# A nanobody against a helical surface of ribonuclease P protein

Target sequence: MLPKINRLKKKKDFEHVLKQGRGLKDGFLSLKFAQNGRDSTRFGFVVGRKVSSKAVIRNKIKRRLRELARVRLGEIKKGFDVVVVAGKGAGVENKEATATIFNHLIIKLLN

Starting nanobody (VHH): DVQLQASGGGSVQAGGSLRLSCVASQNNTSGYLMGWYRQVPGSQRERVALIHYDITKYAGSVEGRFTISRDNAKNSIYLQMNNLKPEDSAVYYCRAMDIRPYWGQGTQVTVSS

The target was the protein component of ribonuclease P from Candidatus Nealsonbacteria. Its helices presented a site where nonpolar V71, I107 and L110 lay among polar T100, N103 and H104 and charged R72, E75, K95 and E96. The binder's CDR1 loop met N103 and I107, CDR2 followed the stretch from T100 to N111, and CDR3 reached V71, R72, E75 and K95.

All structures and binding effects described here were computed, not measured. Numbering runs sequentially along each chain, without an antibody scheme. Each mutant was made from, and compared with, the best design so far, called the reference.

## CDR2 beside the target's I107

The first mutant combined H52F and I55L. Binder H52 had rested against target N103 and H104, and binder I55 against I107. The predicted change in binding was an increase, and this mutant became the reference. F52 kept both partners and added I107, which L55 also touched. A more hydrophobic ring plausibly suited that isoleucine, although neither replacement was tested alone.

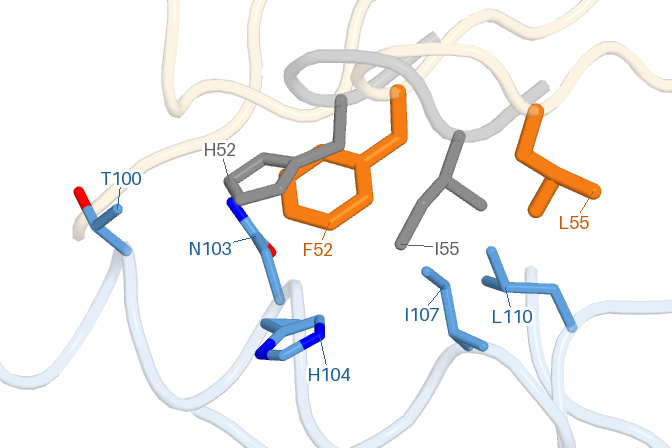
H52F and I55L near target N103, H104 and I107, with old side chains gray, new ones orange and target residues blue. Only one of the repeated predictions is pictured each time, with dashes for its possible hydrogen bonds; the text goes by what most predictions agree on, which may be fewer bonds.

## CDR3 and the neighboring loops

I99D replaced a CDR3 isoleucine that lay against target K95 and E96. Predicted binding was far weaker. D99 formed a salt bridge with K95, but this probably could not repay the lost packing and the cost of placing a carboxylate near E96.

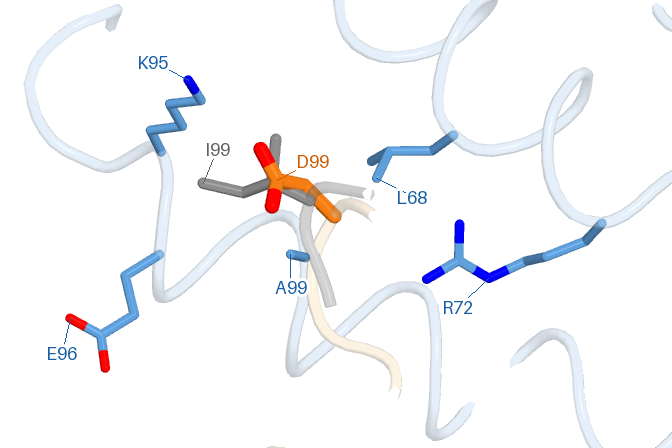
I99D near target R72, K95 and E96.

L33I and F52Y altered a CDR1 contact with target L110 and the ring against N103, H104 and I107. Modeling suggested that the pair greatly loosened binding relative to the reference. No reliable pose emerged, so either the altered branching or the added hydroxyl could have been responsible.

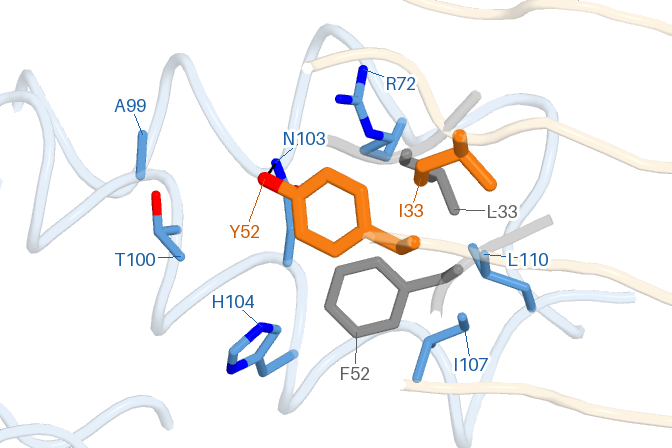
L33I and F52Y near target N103, H104, I107 and L110.

R95Y and I99Y put tyrosines in place of the arginine paired with target E75 and the isoleucine against K95 and E96. What followed for predicted binding was severe impairment. The binder could not be placed with confidence; the loss of a charge pair and the added bulk were both possible causes.

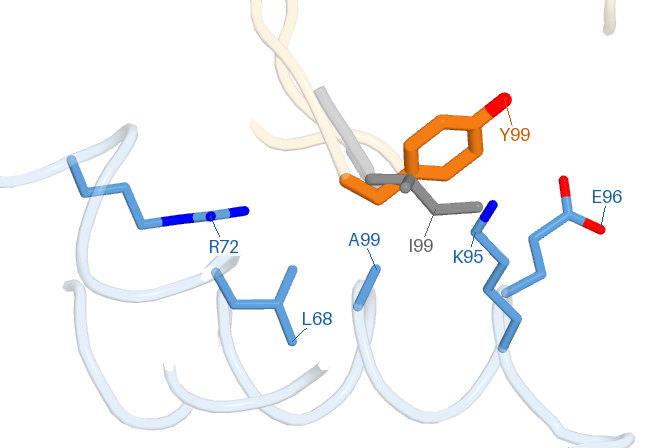
I99Y near target K95, E96 and A99.

R100T changed a CDR3 arginine that had no lasting contact with the target. The computed effect was a large decrease in binding. The threonine made no stable contact either, leaving the result unexplained.

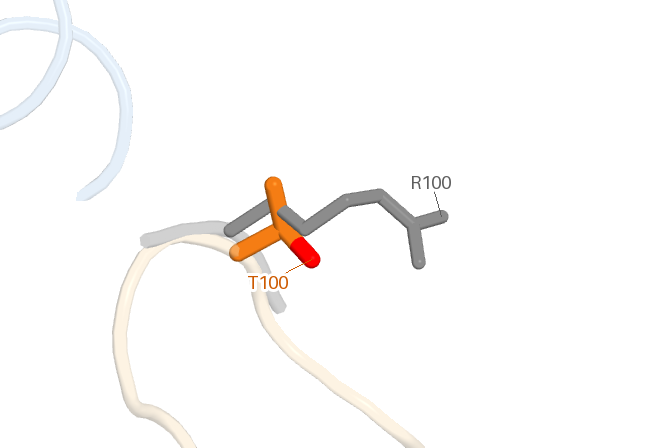
R100T, with no target residue close enough to be drawn.

P101I replaced the adjacent proline, which rested on target V71. Binding was predicted to be much weaker. I101 still reached V71, but binder M97 lost its contact there, and binder G31 lost its backbone hydrogen bond to target N103. The larger, branched residue may have shifted how the loops sat.

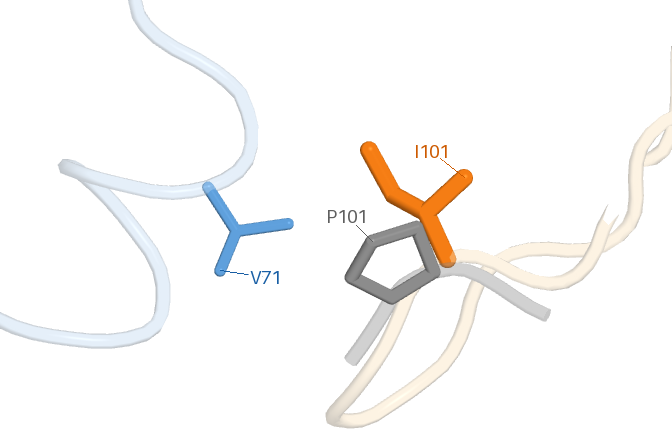
P101I beside target V71.

Y32D, L33N and I99V came together. Binder Y32 had grazed target N103, while L33 had met L110, and I99 had met K95 and E96. The calculation pointed to far looser binding than in the reference. It gave no dependable pose, though the removal of nonpolar surface from two loops was a plausible cause.

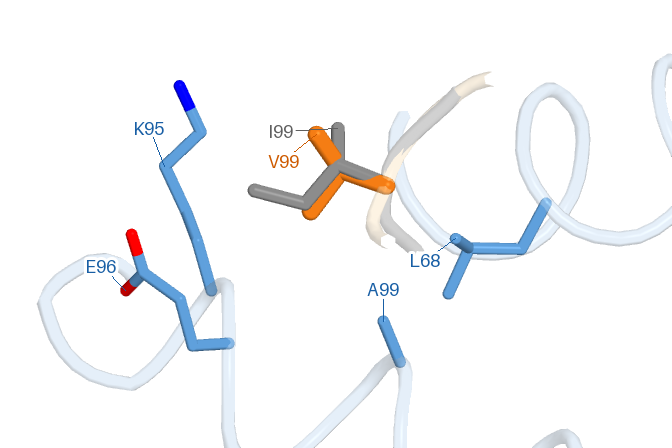
I99V laid onto the reference pose, near target K95, E96 and A99.

## Contacts around the target's L110 and R72

L50F and D98E enlarged a CDR2 leucine on target L110 and a CDR3 aspartate whose backbone hydrogen-bonded to R72. The predicted consequence was impaired binding. Yet F50 added target I107, and E98 kept the backbone bond while reaching target E96 and hydrogen-bonding to target T100. Crowding by the ring or repulsion between the glutamates may have outweighed these gains.

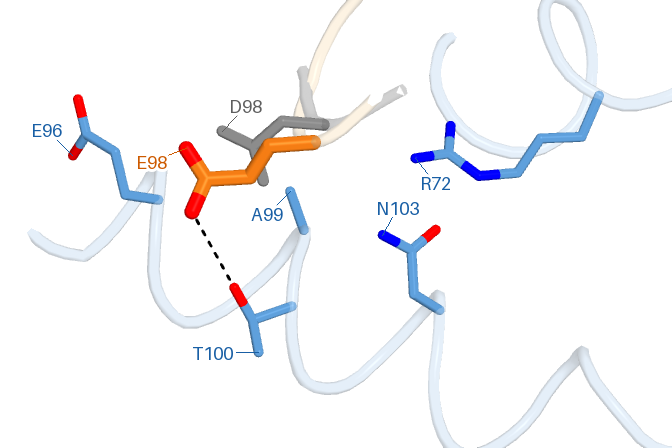
D98E near target R72, E96 and T100.

K57S shortened a CDR2 lysine lying along target L110 and N111. The modeled change in binding was a decrease, so the H52F/I55L design remained the reference. S57 only brushed I107, L110 and N111, and nearby contacts rearranged. Serine was probably too short to supply the packing of lysine's methylene chain.

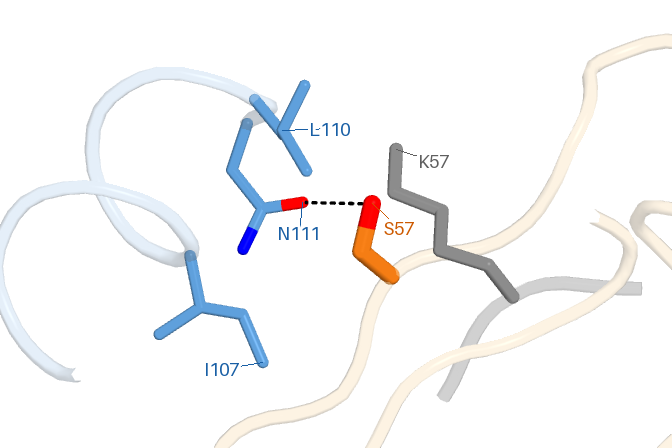
K57S near target I107, L110 and N111.

D98H, R100T and P101G changed CDR3 together. D98 had bonded through its backbone to target R72, R100 had lacked a steady partner, and P101 had touched target V71. Predicted binding was stronger, and all three replacements entered the reference.

H98 retained the R72 bond, lay against target E96 and A99, and hydrogen-bonded to target T100 and the E96 backbone. Binder T100 and G101 only skimmed V71, but binder R95 gained a hydrogen bond to the V71 backbone, and M97 reached target E75. Histidine may have suited the acidic E96 better than aspartate, while glycine may have let the loop settle. No replacement could be credited separately, and R100T alone had been strongly unfavorable, so its cost was apparently offset or dependent on its neighbors.

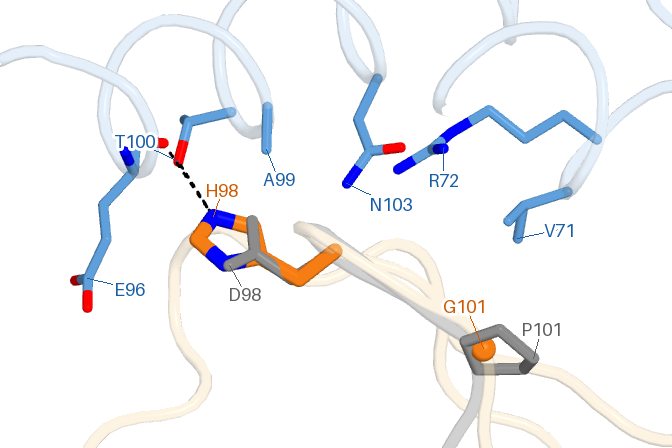
D98H and P101G near target V71, R72, E96 and T100.

K57Q replaced the lysine, by then against target I107 and L110, with a neutral amide. The modeled complex suggested tighter binding, and the mutant became the reference. Q57 held L110 and binder F52 gained contact with I107, although binder L50 left L110 and R47 lost a hydrogen bond to the target's N111 backbone. Unlike serine, glutamine perhaps removed the charge while keeping enough length to pack.

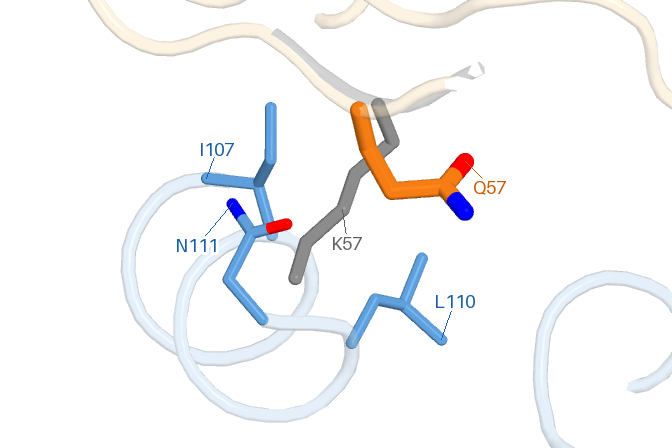
K57Q near target I107, L110 and N111.

## CDR3 between the target's V71 and E96

M97Y, I99L and T100F were combined next. Binder M97 had lain against target V71, R72 and E75, with a backbone hydrogen bond to N103; I99 had met K95 and E96; and binder T100 had grazed V71. What followed was a large predicted loss of binding. No trustworthy pose was found, but two new aromatic rings may have overfilled the space.

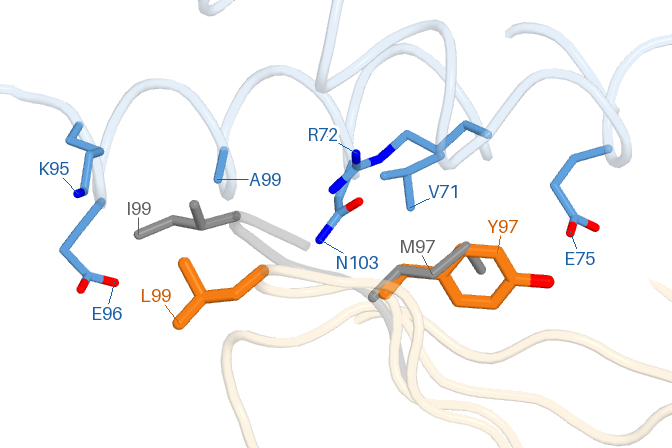
M97Y and I99L laid onto the reference pose, near target V71, R72, E75 and K95.

H98Y and G101D replaced the histidine engaging target R72, E96, A99 and T100, and the glycine skimming V71. The computed change in binding was negligible, and the reference was retained. Y98 preserved the histidine's contacts except the hydrogen bond to target T100, while D101 settled against V71. Either both replacements were tolerated or their effects canceled.

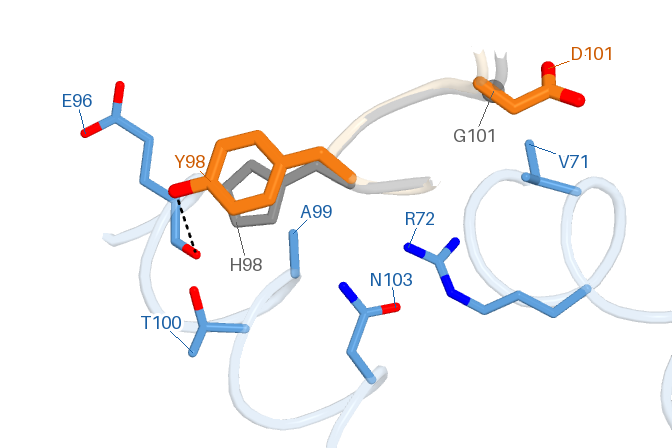
H98Y and G101D near target V71, R72, E96 and A99.

## CDR2 and CDR3 along the target from E96 to L110

F52H, L55I and H98D restored three starting residues. F52 had covered target T100, N103, H104 and I107, L55 had touched I107, and H98 had engaged target R72, E96, A99 and T100. Binding was expected to be far weaker. H52 lost target T100, D98 kept only its R72 bond, and binder I99 lost E96, although I55 added target K108. The losses clustered around position 98, suggesting a role for it without isolating one.

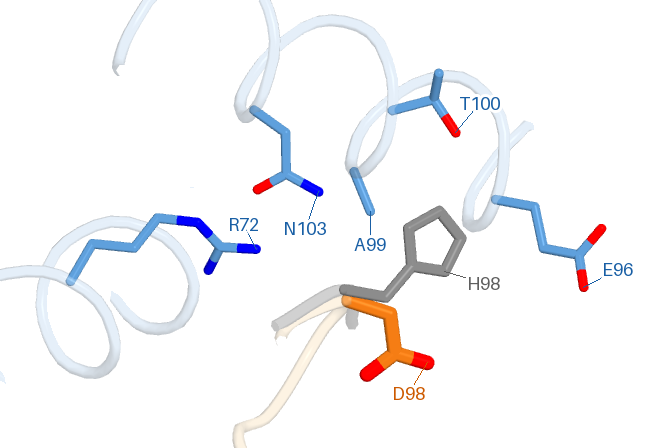
H98D near target R72, E96, A99 and T100.

F52P and T100L replaced that same broadly contacting ring and the binder threonine at the edge of target V71. Modeling indicated much looser binding than in the reference. The pose was uncertain; proline may have both removed aromatic packing and distorted CDR2, but the leucine's share was unknown.

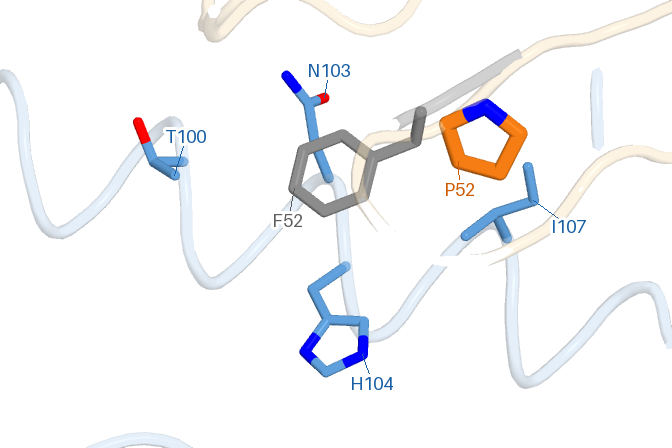
F52P laid onto the reference pose, near target T100, N103, H104 and I107.

Q57L and H98E changed the glutamine on target L110 and the histidine bonded to target R72, E96 and T100. The predicted result was severely impaired binding, with no well-defined pose. As in the earlier mutant containing E98, repulsion from target E96 was plausible, but a second replacement again clouded the interpretation.

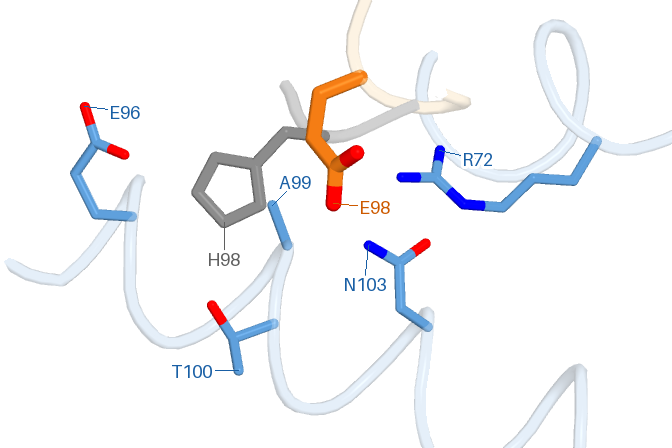
H98E laid onto the reference pose, near target R72, E96 and T100.

T100K placed a positive charge where the binder's threonine lightly touched target V71. Computed binding showed essentially no change, and the reference stood. Lysine likewise only grazed V71, so its charge apparently found no useful partner.

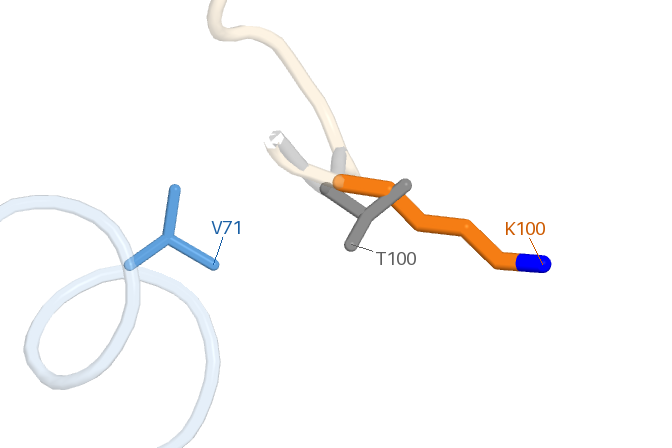
Binder T100K beside target V71.

## The interface as a whole

The best design carried H52F, I55L, K57Q, D98H, R100T and P101G. Its interface was modeled with confidence, and its predicted binding was far stronger than that of the starting nanobody.

Final sequence: DVQLQASGGGSVQAGGSLRLSCVASQNNTSGYLMGWYRQVPGSQRERVALIFYDLTQYAGSVEGRFTISRDNAKNSIYLQMNNLKPEDSAVYYCRAMHITGYWGQGTQVTVSS

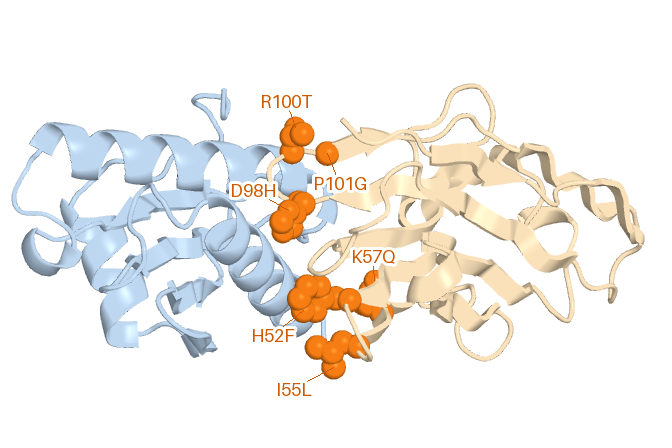
The final complex, with the target pale blue, the binder pale orange and side chains that differ from the start as orange spheres.

In CDR2, the predictions favored hydrophobic F52 and L55 over target I107, and a neutral glutamine at 57, long enough to reach L110. In CDR3, they favored a hydrogen-bonding ring at 98 against target E96 and A99: histidine alongside binder T100 and G101, or about equally tyrosine alongside D101. Binder position 100 was peripheral and accepted threonine or lysine in the final loop.

Retained binder residues carried the rest of the interface. Y37, R47 and R95 offered a hydrogen bond and positive charges to target E75, the backbones of G31 and M97 bonded to N103, and L33, M97 and I99 supplied nonpolar packing. The predictions disfavored aspartate at 99, serine at 57, and R100T or P101I alone in the original CDR3. Less certainly, because these replacements came in combinations, they argued against an acid at 98, tyrosine at 95, 97 or 99, proline or tyrosine at 52, and the loss of L33.